# Fitting a nanobody to the aromatic and acidic surface of a Wzt domain

A site that mixes aromatic rings with acidic groups makes competing demands on a binder. The rings favor close nonpolar contact, while carboxylates and exposed backbone need polar partners to replace the water they lose. This is the problem posed by the target here, a Wzt C-terminal domain-containing protein from Baekduia soli.

Target sequence, possibly a single domain of the protein: MTSDGRPATTLEQDRPFSVEFAFDVREPIPTLNLAVSVHNLRGIKVLDESWFDSAPPERGAPGSYVARMTLPAVLPAGSYSLSVWIGSAYETLVWEPDALGIRLEGAVEASDRVVHLRLPWEVRRTDARS

Starting nanobody: QVQLQESGGGLVQAGGSLRLSCAASGNTSNIYRMGWYRQAPGKERELVAGIARNGYTYYADSVKGRFTISRDNAKNTVYLQMNSLKPEDTAVYYCAVLHGPRSSGGEPGFYWGQGTQVTVSS

Numbering runs sequentially along each chain and follows no antibody scheme. All structures and effects on binding are computed, so they are plausible guesses and not measurements.

The target's strands present Asp48, Trp85 and Trp95, a short helix carries Phe52 and Asp53, and a loop runs from Ala89 to Thr92. The nanobody meets them with its binding loops, CDR1, CDR2 and CDR3, and part of its framework. Each mutant is made from, and compared with, the best design so far, called the working design.

## 1. Pro108→Ile

In the binder's CDR3, Pro108 rests against target Trp85 and Trp95, and its backbone hydrogen-bonds to target Thr92. Isoleucine here is expected to reduce affinity greatly, so proline stays.

The mutant cannot be placed reliably on the target. Both side chains are nonpolar, which suggests that what matters is proline's compact ring or its restraint on the backbone.

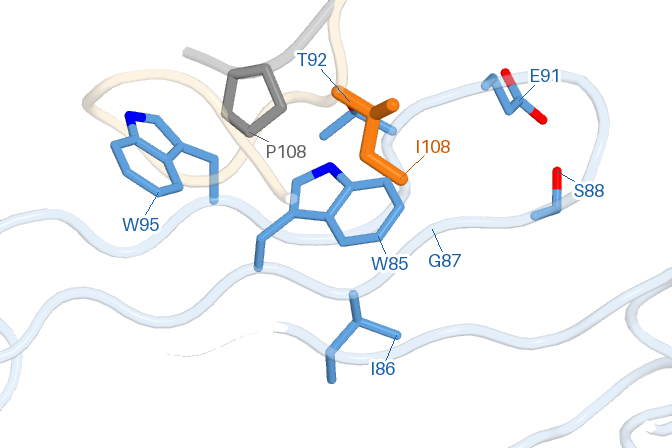
Pro108→Ile overlaid on the working design's pose, with the old side chain gray, the new one orange, and target residues including Trp85, Thr92 and Trp95 blue. These views use one predicted model apiece and draw its polar contacts as dashes; the description keeps to bonds found in a majority of the models.

## 2. Phe110→Glu

Phe110, also in CDR3, lies along target Ala89, Tyr90 and Glu91. The replacement is expected to hurt binding and is dropped.

No dependable binding geometry emerges. Glutamate probably gives up useful aromatic contact while bringing a negative charge close to the target's Glu91.

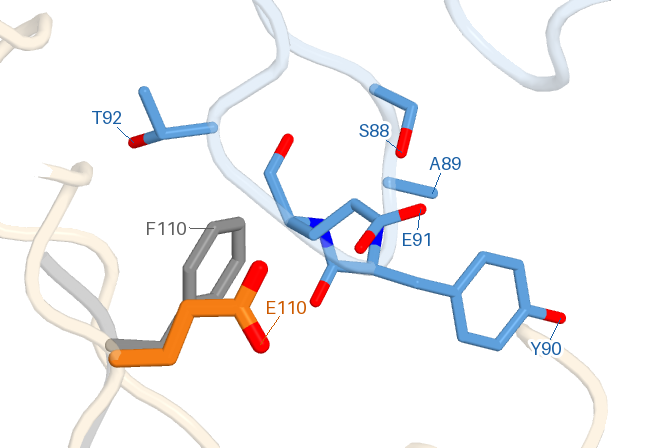
Phe110→Glu overlaid on the working design's pose, beside target Ser88 through Thr92.

## 3. Arg53→His/Tyr58→Phe/Pro101→Arg

In CDR2, Arg53 forms salt bridges with target Asp48 and Asp53 and hydrogen-bonds to the Asp48 backbone, while Tyr58 touches target Pro57. Pro101 in CDR3 contacts target Trp95 and makes a backbone hydrogen bond to target Lys45. Together, the replacements are expected to reduce affinity, and none is kept.

The new contacts are uncertain. Histidine is shorter than arginine and usually neutral, so lost charge pairing is a plausible cause, though the other replacements could contribute.

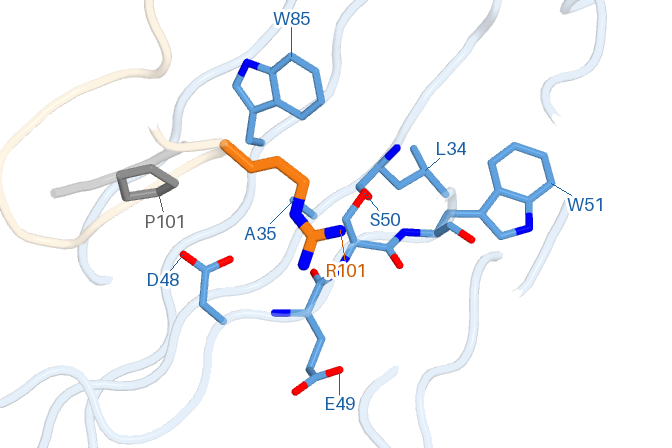
Pro101→Arg overlaid on the working design's pose, with target residues including Ala35, Asp48 and Trp85.

## 4. Glu107→Arg

This replacement reverses the charge of a CDR3 residue that sits against target Thr92 and Trp95. It is expected to hurt binding severely, and the working design is unchanged.

The complex is too uncertain to show why. Glu107 has no salt bridge to the target to lose, so the trouble may lie in accommodating arginine's broad guanidinium group more than in the charge itself.

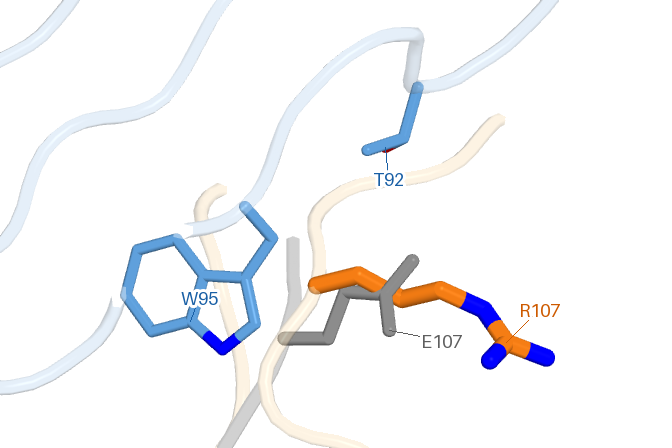
Glu107→Arg overlaid on the working design's pose, next to target Thr92 and Trp95.

## 5. Arg33→Phe

Arg33 in CDR1 only grazes target Thr31, Phe52, Ser88 and Ala89. Phenylalanine is expected to enhance affinity, and this mutant becomes the working design.

The new ring settles against target Phe52 and Ala89. Elsewhere, binder Leu47 gains contact with target Tyr90, and binder Glu107 loses contact with target Thr92. A nonpolar ring likely suits this patch better than a charged group that is costly to remove from water.

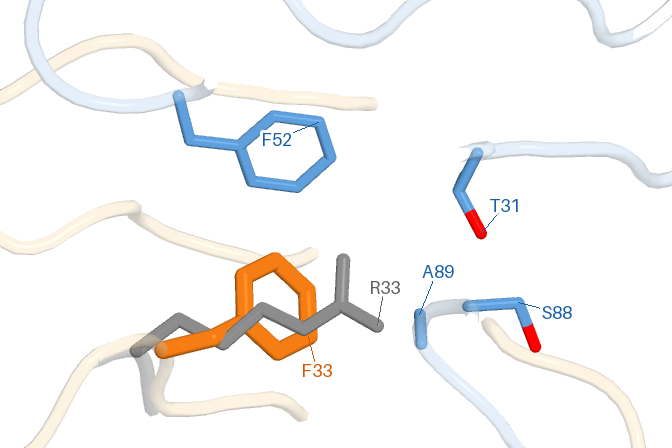
Arg33→Phe among target Thr31, Phe52, Ser88 and Ala89.

## 6. Ala52→Tyr/Asn54→Trp

Both replacements enlarge CDR2 side chains. Binder Ala52 touches target Phe52, while binder Asn54 contacts target Asp53 and hydrogen-bonds to the backbone of both target residues. The pair is expected to reduce affinity sharply and is set aside.

The mutant has no trustworthy placement. Crowding near the target's helix is a reasonable guess, but neither ring can be blamed alone.

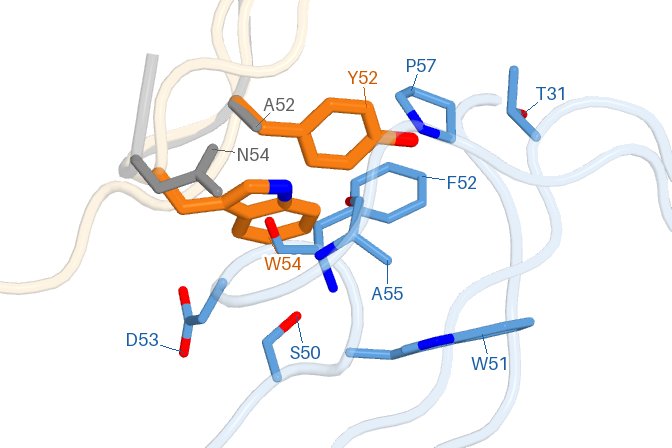
Ala52→Tyr/Asn54→Trp overlaid on the working design's pose, near target residues including Phe52, Asp53 and Pro57.

## 7. Gly106→Asn

Gly106 in CDR3 makes only marginal contact with target Trp95. Asparagine is expected to leave affinity about the same, so the working design keeps glycine.

Asn106 is just as peripheral. Binder Arg53 gains close contact with target Asp53, and the backbone of binder Gly105 gains a hydrogen bond to target His39, without evident benefit. Position 106 seems to have room for a polar side chain.

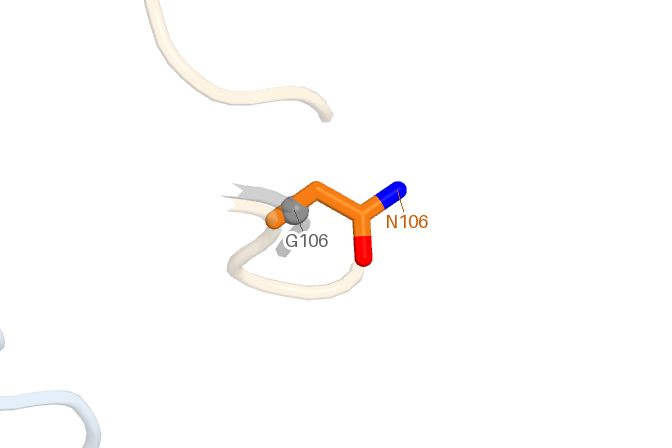
Gly106→Asn, with no target residue near enough to be drawn.

## 8. Asn30→Tyr/Glu107→Tyr

Asn30 in CDR1 hydrogen-bonds to target Asp48, and Glu107 in CDR3 leans on target Trp95. Placing tyrosine at both positions is expected to hurt, and the mutant is discarded.

Tyr30 touches target Lys45 but lacks the bond to Asp48, while Tyr107 contacts target Thr92 and Trp95. The added contact may not repay the lost hydrogen bond or the extra bulk, although the two effects cannot be separated.

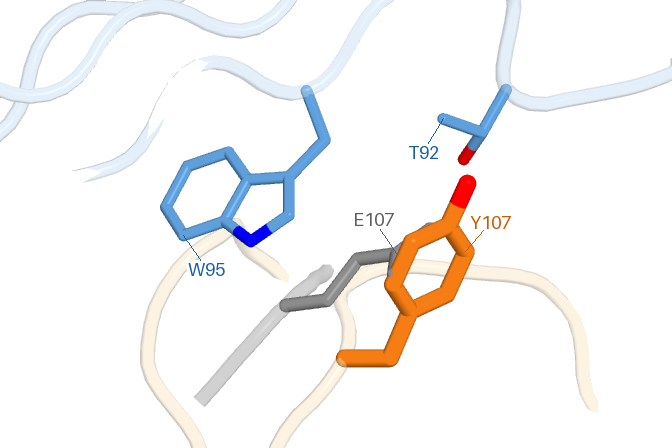
Glu107→Tyr beside target Thr92 and Trp95.

## 9. Gly105→Pro

Gly105 in CDR3 lightly brushes target His39 and Trp95. With proline there, affinity is expected to be much reduced, so glycine remains.

No reliable complex is predicted, and such faint original contacts do not explain the loss. Glycine can adopt backbone angles that proline forbids, so the replacement may distort the loop.

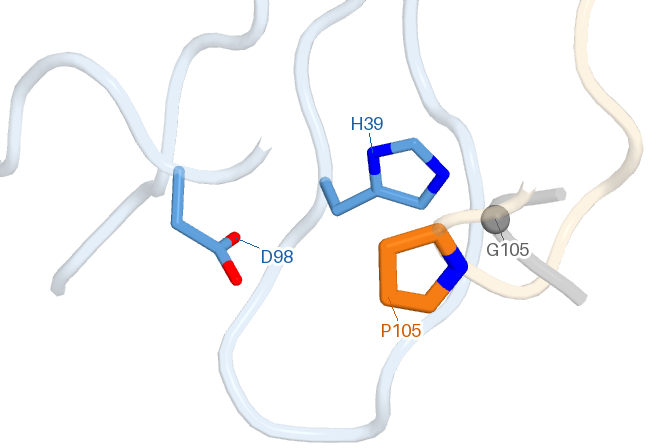
Gly105→Pro with target His39 and Asp98.

## 10. Arg53→Tyr/Tyr58→Phe

In the working design, binder Arg53 forms a salt bridge with target Asp53, and binder Tyr58 lies against target Thr31 and Pro57. This CDR2 pair is expected to hurt binding badly and is not carried forward.

The mutant's position on the target is unresolved. Tyrosine cannot supply arginine's positive charge, which is a likely cost, but losing the hydroxyl of Tyr58 could also matter.

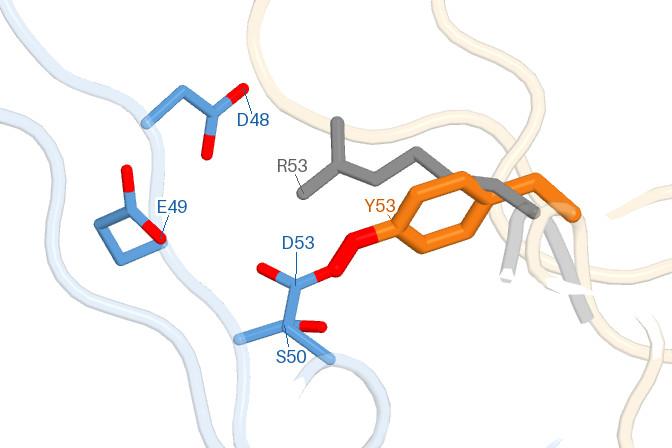
Arg53→Tyr near target Asp48, Glu49, Ser50 and Asp53.

## 11. Arg53→Asn/Tyr56→Ile/Phe110→Val

Binder Arg53 pairs with target Asp53, and its CDR2 neighbor Tyr56 covers target Ser54, Ala55 and Pro56. In CDR3, Phe110 lines target Ala89 through Glu91. The combination is expected to reduce affinity greatly, leaving the working design as it is.

New contacts cannot be assigned with confidence. Removing a charge and two aromatic rings probably weakens several parts of the interface at once.

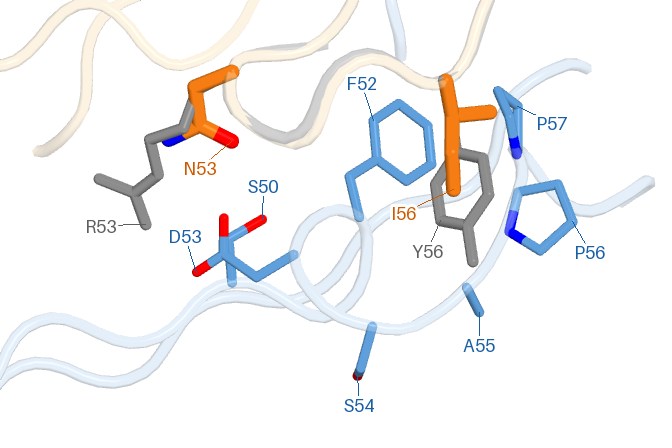
Arg53→Asn/Tyr56→Ile overlaid on the working design's pose, with target Ser50 and Phe52 through Pro57.

## 12. Asn30→Ser/Gly106→Asp

Binder Asn30 hydrogen-bonds to target Asp48, while binder Gly106 sits at the fringe of target Trp95. Little change in affinity is expected, and the pair is not adopted.

Ser30 hydrogen-bonds to target Lys45 instead, and Asp106 stays at the fringe. Binder Tyr56 gains a hydrogen bond to the backbone of target Ser54, and binder Ser104 meets target His39 through close contact and a backbone hydrogen bond. These gains may simply offset the lost bond.

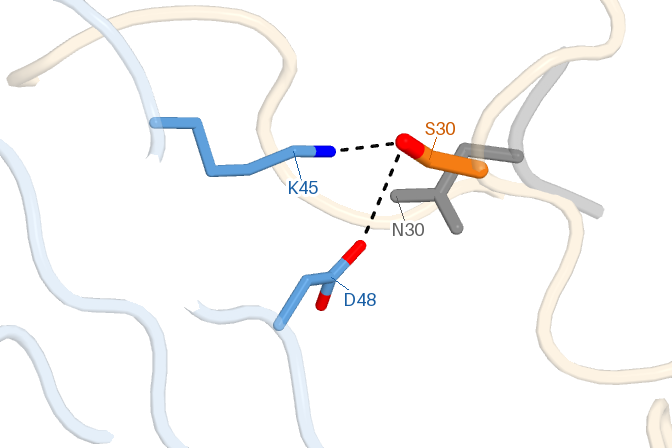
Asn30→Ser with target Lys45 and Asp48.

## 13. Tyr59→Arg/Gly106→Asp/Glu107→Lys

Tyr59 in CDR2 has no lasting contact with the target. In CDR3, Gly106 skims target Trp95 and Glu107 rests on it. These replacements are expected to help, and all three enter the working design.

The contacts do not explain the gain, since each new residue touches the target much as its predecessor does. Lysine's flexible chain may lie comfortably along the tryptophan ring, or the rearranged charges may steady the loop. No single replacement can take the credit, but a positive charge at position 107 is evidently tolerated in this setting.

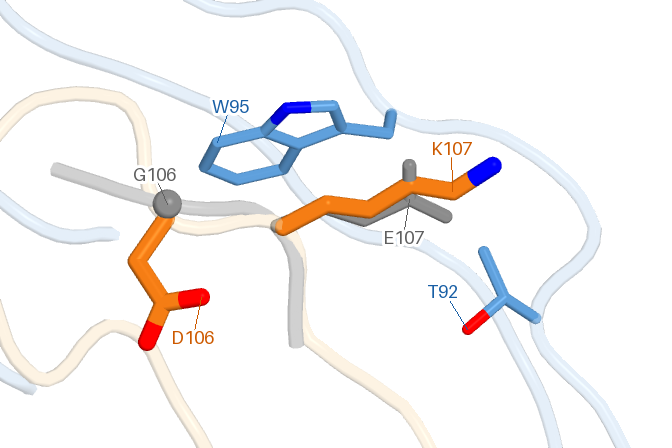
Gly106→Asp/Glu107→Lys beside target Thr92 and Trp95.

## 14. Tyr56→Phe

This replacement removes the hydroxyl from the CDR2 ring that covers target Ser54, Ala55 and Pro56. Affinity is expected to stay roughly level, and tyrosine is retained.

Phe56 contacts target Asp53, Ser54 and Ala55, a small shift along the same stretch. The ring appears to do most of the work here.

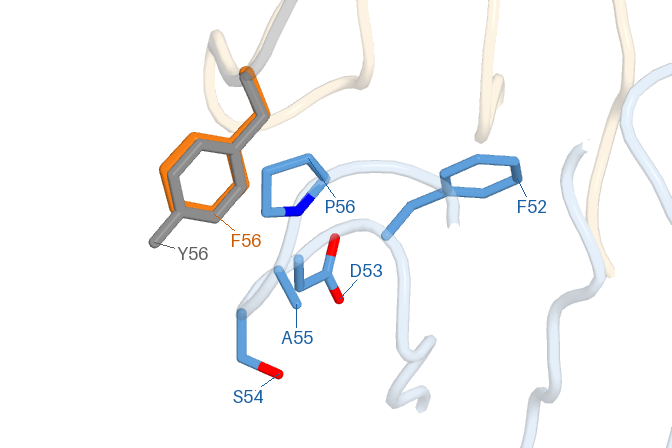
Tyr56→Phe alongside target Phe52 through Pro56.

## 15. Asn54→Tyr/Phe110→Tyr

Asn54 in CDR2 touches target Asp53 and hydrogen-bonds to its backbone, while Phe110 in CDR3 lies along target Ala89, Tyr90 and Glu91. The two tyrosines are expected to enhance affinity, and both are kept.

Tyr54 still touches target Asp53 but loses the hydrogen bond, and binder Arg53 loses its salt bridge to target Asp48. Tyr110 stays against target Tyr90 and Glu91 and now hydrogen-bonds to the backbone of target Ser88, Glu91 and Thr92. A hydroxyl that satisfies this backbone while the ring stays in contact is an attractive explanation, though neither replacement is tested alone.

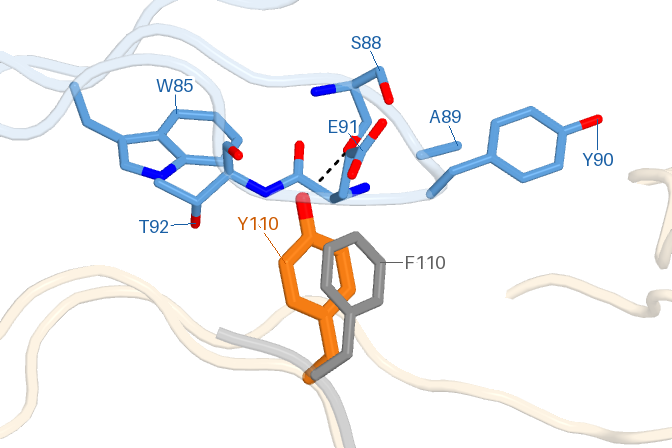
Phe110→Tyr beside target Trp85 and Ser88 through Thr92.

## What this target asks of a binder

Mutant 15 is the best design overall. It carries Arg33→Phe/Asn54→Tyr/Tyr59→Arg/Gly106→Asp/Glu107→Lys/Phe110→Tyr, which together are expected to enhance affinity greatly over the starting nanobody, and its interface is predicted with confidence.

Final sequence: QVQLQESGGGLVQAGGSLRLSCAASGNTSNIYFMGWYRQAPGKERELVAGIARYGYTYRADSVKGRFTISRDNAKNTVYLQMNSLKPEDTAVYYCAVLHGPRSSGDKPGYYWGQGTQVTVSS

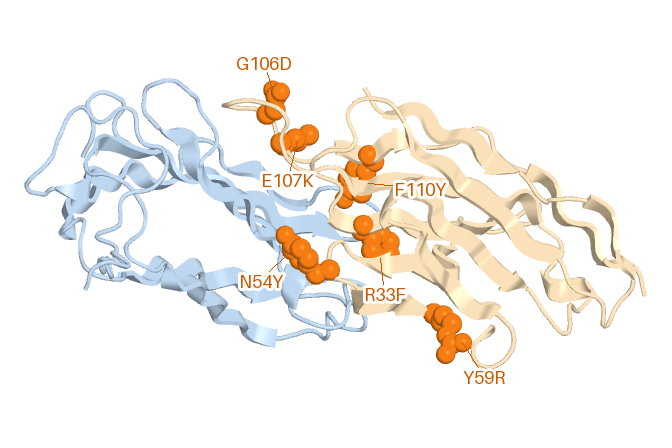
The whole final complex, with the target pale blue, the binder pale orange and the side chains that differ from the start as orange spheres.

The predictions favor rings against the target's nonpolar patches. The clearest case is binder Phe33 against target Phe52 and Ala89. They also favor proline at binder position 108 against target Trp85 and Trp95, and either tyrosine or phenylalanine at 56. Position 110 appears to want an aromatic ring, with tyrosine also able to bond to the target's loop backbone. Binder Tyr32, Tyr37, Leu47 and Leu98 contribute contacts too, but are never varied.

Near the target's acidic residues, the predictions favor keeping binder Arg53, although it is only ever replaced alongside other residues. A small hydrogen-bonding side chain seems to suit binder position 30. Tyr54, Arg59, Asp106 and Lys107 are supported only as parts of favorable combinations.

The single replacements that the predictions disfavor are proline at binder position 105, arginine at 107, isoleucine at 108 and glutamate at 110. Tyrosine at 52 combined with tryptophan at 54 is also disfavored. Overall, the favored binder adds aromatic contact where there is room, keeps a positive partner for target Asp53, and preserves the glycine and proline that probably shape CDR3.